# Designing a minibinder against the strands of a FlgD/Vpr Ig-like domain

The target is a FlgD/Vpr Ig-like domain-containing protein from Rhodothermales, possibly just one domain of it. The site is mostly β-strand, taking in a stretch near the N-terminus, a longer one near the C-terminus and some neighbouring loops.

Target sequence: MTALEFTLSAAPALIRTRIFDAQGRLVRTLEEAGLAARQGRLIWDGRDDAGRALRIGLYVILLEAVDERGGTVEAFKRPVVLVRAFD

Starting 92-residue binder: DRIIELLEKAFGEIDDLEGAFKVKPRYFREGGDLYIIVDMDFLEKNADFIRRFRDELEREIEEEEEEDEVLLNLLRVVNQFLDAVERRRRRQ

Structure prediction before any mutation:
Amino acid sequence: MTALEFTLSAAPALIRTRIFDAQGRLVRTLEEAGLAARQGRLIWDGRDDAGRALRIGLYVILLEAVDERGGTVEAFKRPVVLVRAFD
Amino acid sequence: DRIIELLEKAFGEIDDLEGAFKVKPRYFREGGDLYIIVDMDFLEKNADFIRRFRDELEREIEEEEEEDEVLLNLLRVVNQFLDAVERRRRRQ
């Protein structure tokens, strides 16, 4: 199952992937400082850091490549919508 | 999962996103419900196709002798996509 696909301009790099709600609150950290190749994938299961399913609505997924000192070298943002199909 | 199959077929026939960071449609189940995560720029880019798909789906539902729960649920999903696009455009 494919969710988040990325291509970095420089690799290998450390990446940090965070998800924010429509109010700008951090709801999930997928990757805090993971070593990544030039191309890769991450999976987001629609859950917050506590493992609870998030409410329907808008979210922003932020992927950052960081240097050795933690400074951001590249950043990508994707606004997404979480919707529901009923039983 | 017929809803997923129908959505993936429809999404596969329209413009995909380009760029270094892409979010493909994501499907997961929680409490018996199906949740779907879709990139908003993808929806806005393809809004005309999605509106035509909604119209065809409504016509198919009207032509059925019996209600098809899968098609009704798909229509609810498609309407949520279009609502999200419309709300974003109205705010700016």
């Amino acid at each position: 199952m494919t969710a988040l696909e990325f291509t970095l301009s420089a690799a290998p790099a450390l990446i940090r992937t965070r998800i924010f709600d429509a109010q700008g609150r951090l709801v999930r950290t997928l990757e805090e400082a993971g070593l990544a190749a030039r191309q890769g994938r991450l999976i987001w299961d629609g859950r917050d850091d506590a493992g609870r399913a998030l409410r329907i609505g808008l979210y922003v997924i932020l992927l950052e490549a960081v240097d050795e000192r933690g400074g951001t070298v590249e950043a990508f943002k994707r606004p997404v919508v979480l919707v529901r199909a009923f039983d | 999962d017929r809803i997923i199959e129908l959505l993936e077929k429809a999404f596969g026939e329209i413009d995909d996103l380009e760029g270094a960071f892409k979010v493909k449609p994501r499907y997961f189940r929680e409490g018996g419900d199906l949740y779907i995560i879709v990139d908003m720029d993808f929806l806005e880019k393809n809004a005309d196709f999605i509106r035509r798909f909604r119209d065809e789906l409504e016509r198919e539902i009207e032509e059925e002798e019996e209600e098809d729960e899968v098609l009704l649920n798909l229509l609810r999903v498609v309407n949520q996509f279009l609502d999200a696009v419309e709300r974003r455009r109205r705010r700016q």

All structures and outcomes here are computed, so every change in binding is a prediction rather than a measurement.

Binder strand 1 pairs with target residues A3 to T7, and strand 3 with target V81 to A85. Strand 2 and helices 2 and 3 add further contacts. Each variant is built on the best design so far and compared with it.

## The binder's three strands

With Y27->R/I37->V, predicted affinity falls sharply. The complex can no longer be modelled reliably. Binder I37, on strand 3, had rested against target W44, V80 and L82, whereas Y27 only grazed target M1. Valine may be too short for that hydrophobic patch, though the two substitutions cannot be separated.

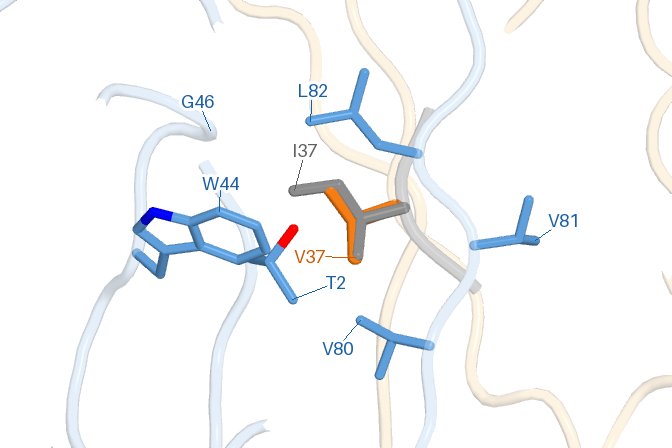
I37->V near target W44, V80 and L82, with the old side chain gray, the new one orange and target residues blue. Each close-up shows one of several predicted models, with close polar atoms joined by dashes; the discussion ignores those that don't recur across predictions.

F21->Y/K22->L/R26->Y/V38->A gives weaker predicted binding. On strand 1, binder F21 had nestled among target L4, F6, I61, L63, F76 and R78. Tyrosine leaves that pocket and takes over residue 22's backbone bond to target E5, suggesting that the strand has slipped. Binder V23 also loses its packing. Y26 gains a hydrogen bond to the target W44 backbone, and A38 keeps its strand pairing.

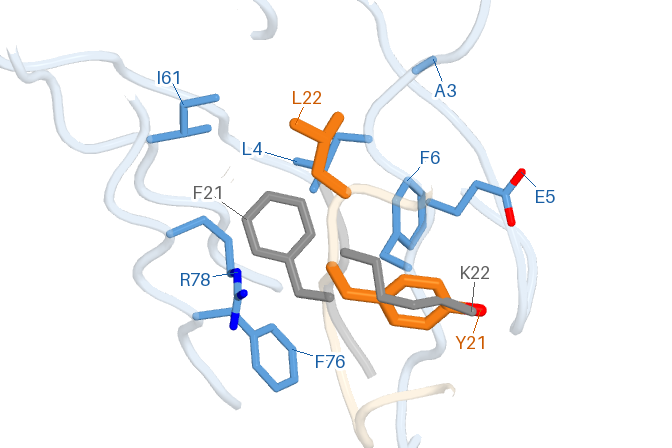
F21->Y and K22->L among target L4, E5, F6, I61, F76 and R78.

For A20->P/K22->R/D33->S/E69->R, predicted affinity is higher, and this becomes the best design so far. Binder R22 keeps its backbone bond to target E5 and adds a salt bridge to it, a plausible source of the gain. P20 preserves alanine's contacts with target T7 and F76 and may stiffen the loop before strand 1. S33 retains only the contact with target R84, and residue 69 stays off the interface.

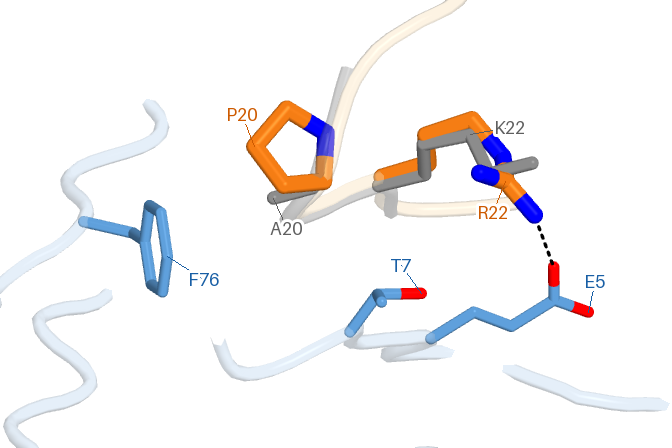
A20->P and K22->R beside target E5, T7 and F76.

## Strand 2, helix 3 and the strand 1 pocket

R26->Q/A84->Q/R88->Y is expected to help, and all three substitutions are carried forward. On strand 2, binder Q26 trades contact with target A3 for T2 and hydrogen-bonds to the target W44 backbone. On helix 3, Y88 covers target L58 as well as P79, a nonpolar surface suited to a ring, while Q84 touches target V81 as alanine did. Either the new bond or the wider packing could be responsible.

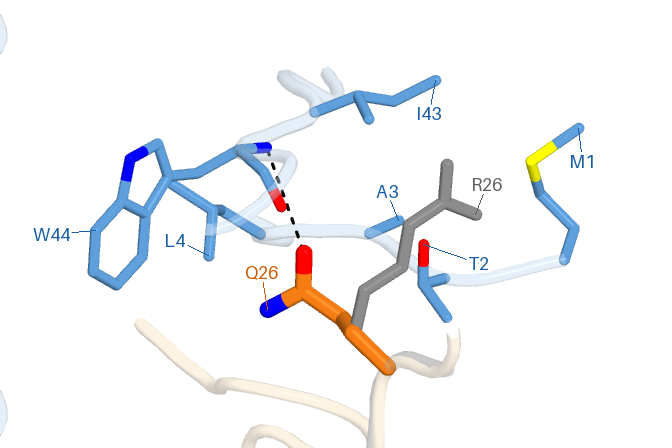
R26->Q near target T2, A3 and W44.

Predicted affinity is lower with Q26->L/Q84->I. Binder L26 lies against target M1 and T2, but leucine has no polar group to keep the bond to target W44. I84 still meets target V81, while binder Y88 loses target P79. The missing hydrogen bond may matter, although the earlier Y26 variant shows that having it is no guarantee.

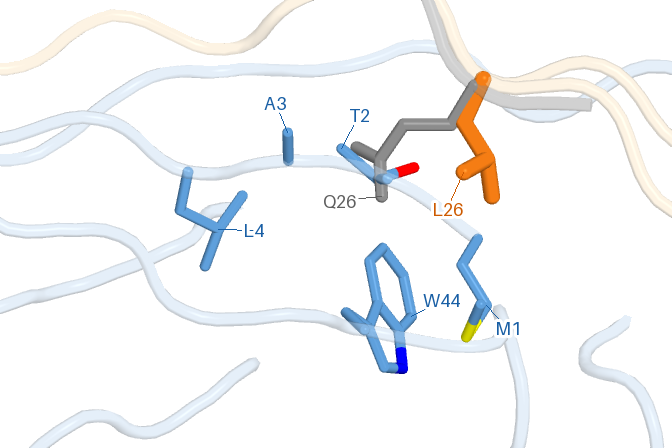
Q26->L near target M1, T2 and W44.

F21->Y/K24->I makes predicted binding much weaker. This time binder Y21 stays against target F6, F76 and R78, but it loses L4, I61, L63 and K77 and bonds to the T7 backbone. A hydroxyl probably fits poorly in the greasy interior of this pocket. Binder I24 also loses the backbone bond to target A3, so the cost may be shared.

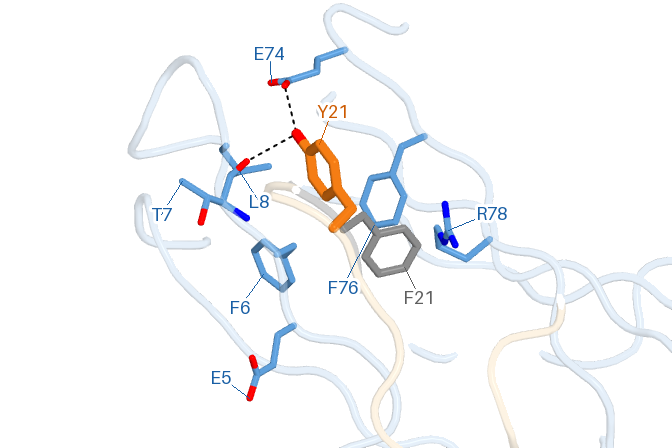
F21->Y beside target F6, T7, F76 and R78.

## The loops and flanks of the sheet

K24->Y/E30->Q leaves predicted affinity about the same, so it is not adopted. Binder Y24 keeps both the backbone bond to target A3 and the contact with E5. Q30 replaces the salt bridge to target R47 with hydrogen bonds to R47 and the A53 backbone. A neutral polar group seems able to stand in for the charge here.

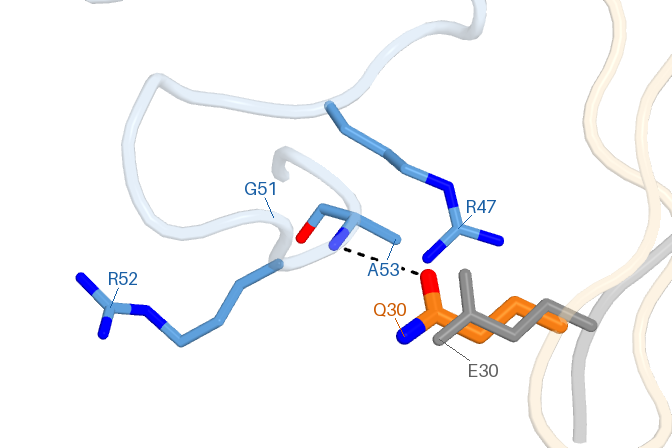
E30->Q beside target R47 and A53.

The combination F28->Y/E30->P/S33->L/V38->F is expected to hurt. Binder Y28 keeps target D45 but loses G46 and L82, and L33 moves from target R84 to F86. F38 retains its backbone bond to target V81. P30 hardly reaches target R47 and, unlike glutamine, offers nothing in place of the salt bridge. Proline may also distort strand 2.

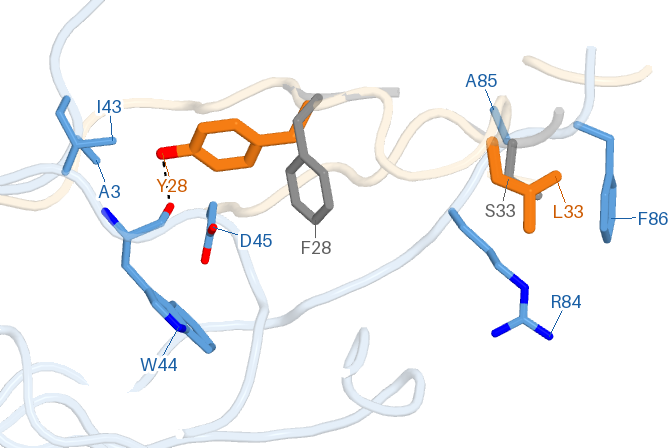
F28->Y and S33->L near target W44, D45, R84 and F86.

Predicted affinity falls with L34->F/D41->E/R91->D. On helix 2, binder E41 keeps the salt bridge to target R78 but no longer packs against R78 or P79. On helix 3, the short D91 loses arginine's bond to the target A22 backbone and its contact with L58. F34 still pairs with target A85, so the other two substitutions are the likelier causes.

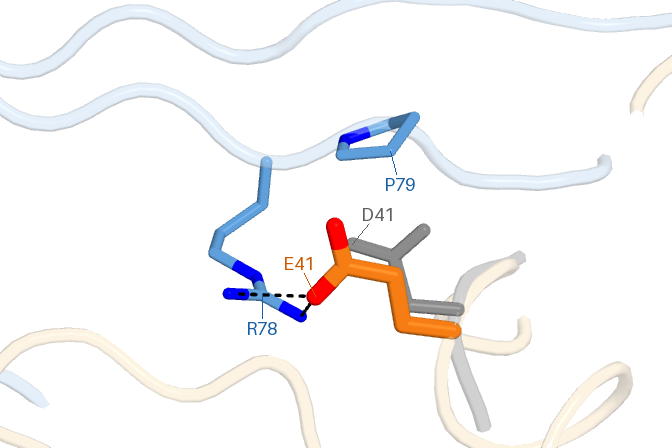
D41->E beside target R78 and P79.

## The paired strands and helix 2

P20->F/S33->E/I36->L/V38->E brings a large drop in predicted affinity. No trustworthy binding mode emerges, so the new contacts are unknown. Binder I36 and V38 had paired with target V83 and V81, and P20 with target T7. Replacing two β-branched residues, one with a charge, could unsettle strand 3.

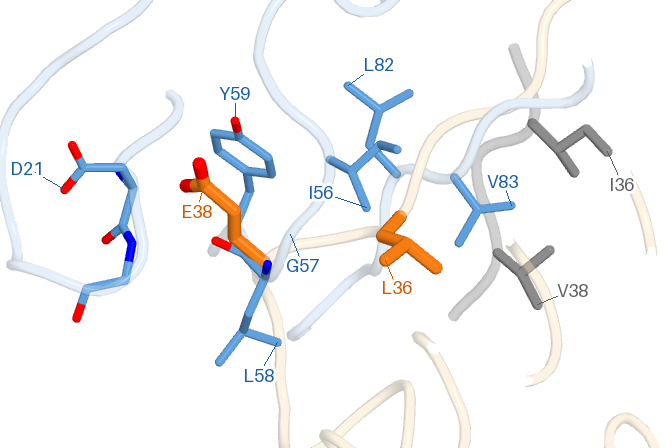
I36->L and V38->E laid onto the earlier design's pose, near target L58, Y59, L82 and V83.

With R22->E/F28->N/E30->M/M40->Y, predicted binding is weaker. Binder E22 keeps its backbone bond but puts a negative charge beside target E5, likely turning attraction into repulsion. M30 touches target R47 without a salt bridge, and N28 gives up target G46 and L82 while bonding to the D45 backbone. On helix 2, Y40 keeps target L58, P79 and V81 but loses V80.

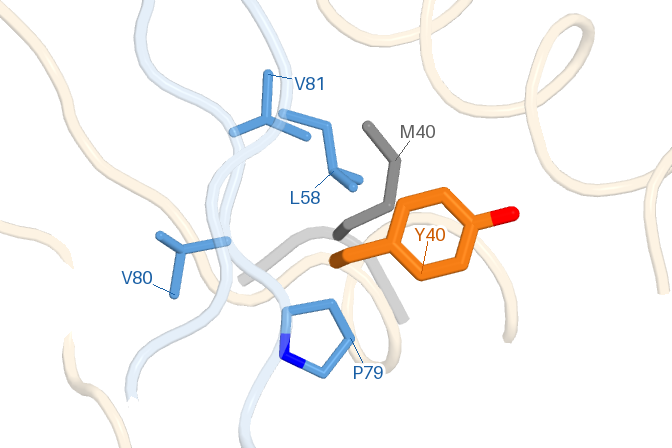
M40->Y against target L58, P79, V80 and V81.

F21->I/R22->E/Y27->H/L43->F is expected to hurt badly. The binder's placement becomes too uncertain to read contacts from. Binder Y27 and L43 had little or no contact with the target, whereas F21 filled the pocket and R22 bridged to target E5. Losing both features of strand 1 at once is a reasonable explanation.

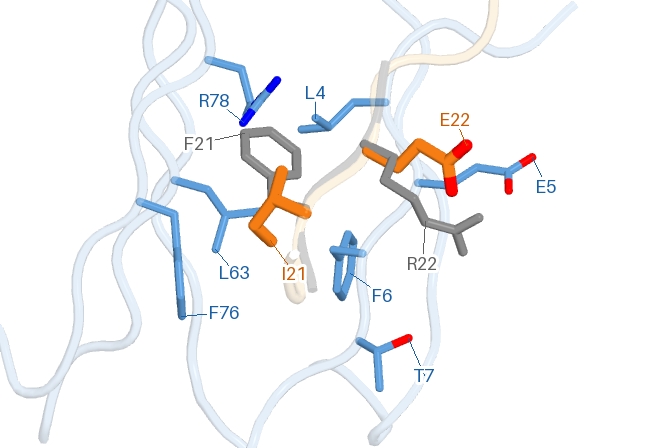
F21->I and R22->E near target L4, E5, F6, L63 and F76.

For I36->F/I37->R/V38->W/N73->S, predicted affinity is far lower. Again there is no dependable model of the complex. Arginine would bring a charge into the patch of target W44, V80 and L82 that binder I37 occupied, and two bulky rings could crowd strand 3. On helix 3, serine may be too short to keep binder N73's bond to the target F86 backbone.

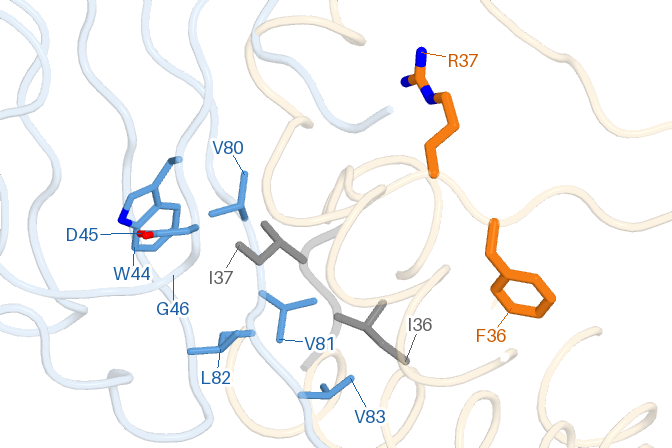
I36->F and I37->R laid onto the earlier design's pose, near target W44, V80, L82 and V83.

## Side chains along the target's N- and C-terminal strands

Predicted binding is essentially unchanged by F28->I/G32->W/R69->H, which is not carried forward. Binder I28 keeps only target D45, W32 preserves glycine's backbone bond to target D87, and H69 makes no lasting contact. Residue 28's packing on target G46 and L82 therefore looks dispensable, and probably does not explain the earlier losses with tyrosine and asparagine.

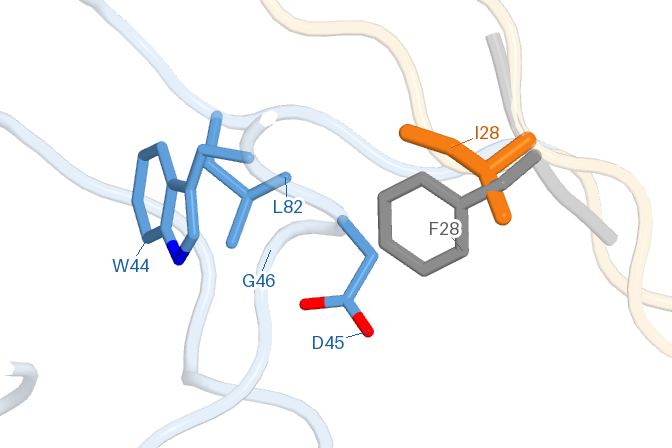
F28->I near target D45, G46 and L82.

F21->I/R69->E lowers predicted affinity. Binder I21 reaches target F6, F76 and R78 but not L4, I61, L63 or K77, and V23 loses target L4. Residue 69 is off the interface in both designs, so an underfilled pocket is the likelier cause, though a longer-range charge effect is possible. Hydrophobicity apparently is not enough without phenylalanine's size and shape.

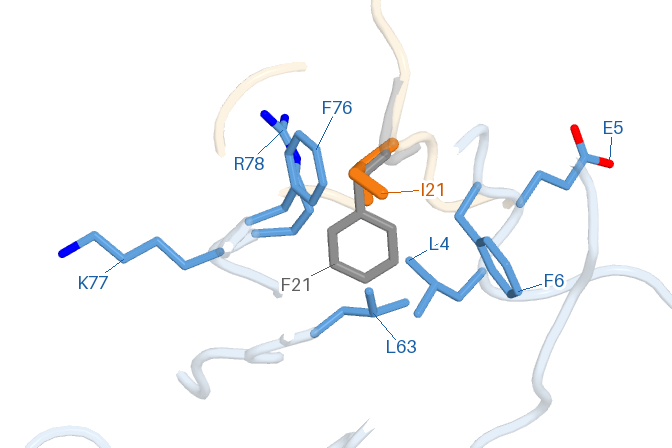
F21->I among target L4, F6, L63, F76, K77 and R78.

Predicted binding is weaker for Q26->T/D41->Y. Binder T26 is polar but short, and only brushes target M1, T2 and W44 without making glutamine's hydrogen bond. Y41 lies against target R78 and P79 but cannot form aspartate's salt bridge. Each substitution removes a polar interaction, and either could account for the result.

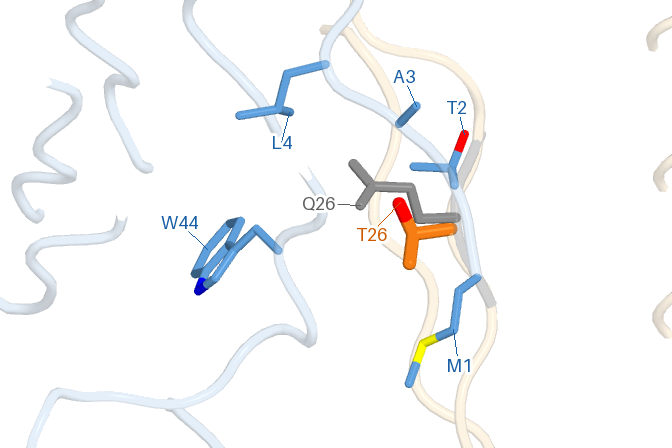
Q26->T near target M1, T2 and W44.

With Y35->T/M40->I, predicted affinity rises, and both substitutions are kept. On strand 3, binder T35 still touches target L82, drops A53 and replaces packing on R84 with a hydrogen bond. Threonine also suits a β-strand. I40 keeps target L58, V81 and the backbone bond to P79, losing V80 just as tyrosine did. Nearby, binder F28 shifts onto target I43 and W44, and S33 onto F86. The new bond may contribute, but neither substitution is tested alone.

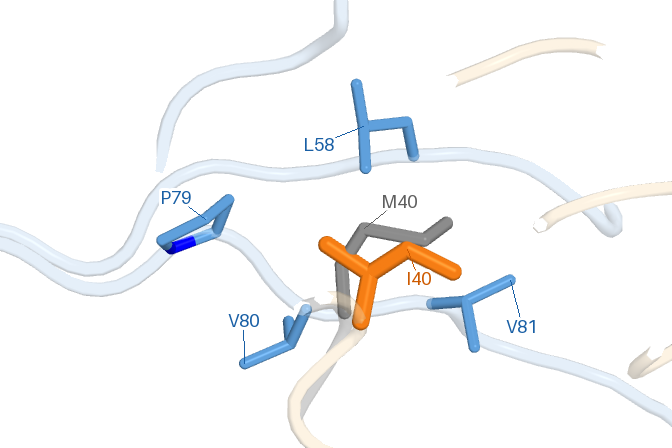
M40->I against target L58, P79, V80 and V81.

## The whole interface

The best design overall carries A20->P/K22->R/R26->Q/D33->S/Y35->T/M40->I/E69->R/A84->Q/R88->Y. Its predicted binding is much stronger than the starting design's, and its interface is modelled with confidence.

Final sequence: DRIIELLEKAFGEIDDLEGPFRVKPQYFREGGSLTIIVDIDFLEKNADFIRRFRDELEREIEEEEEEDRVLLNLLRVVNQFLDQVERYRRRQ

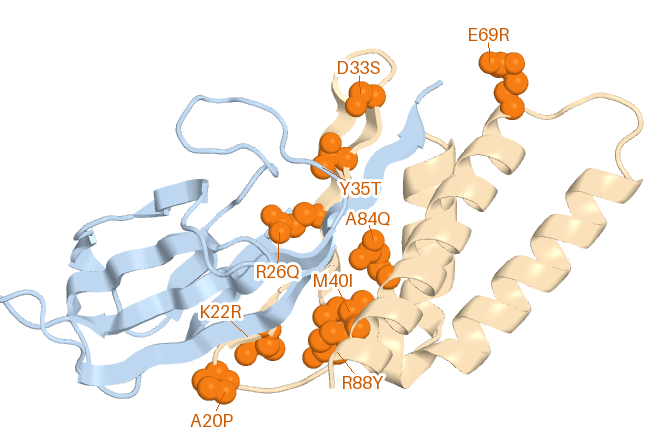
The final complex, with the target pale blue, the binder pale orange and side chains that differ from the start shown as orange spheres.

## What this target wants from a binder

The predictions favor backbone pairing along both target strands, supported by well-fitted hydrophobic side chains. Since substitutions always come in groups, individual preferences are inferences. The clearest is phenylalanine at binder position 21, in the pocket of target F6, I61, L63 and F76: every variant with tyrosine or isoleucine there has lower predicted affinity. On strand 3, the models favor keeping β-branched I36, I37 and V38, with I37 against target W44 and V80. Binder I40 and Y88 suit the nonpolar surface of target L58 and P79.

Around this core, the predictions favor polar groups with the right charge and reach. These are binder R22 facing target E5, Q26 reaching the W44 backbone, glutamate or glutamine at 30 facing R47, T35 bonding to R84, and D41 facing R78. Binder positions 24, 28, 32 and 69 appear to tolerate some change.

The changes to avoid, going by the models, are an acid opposite target E5, proline at binder position 30, and charged or bulky residues at 36 to 38. New contacts are not expected to compensate for disturbing the strand pairing or emptying the phenylalanine pocket.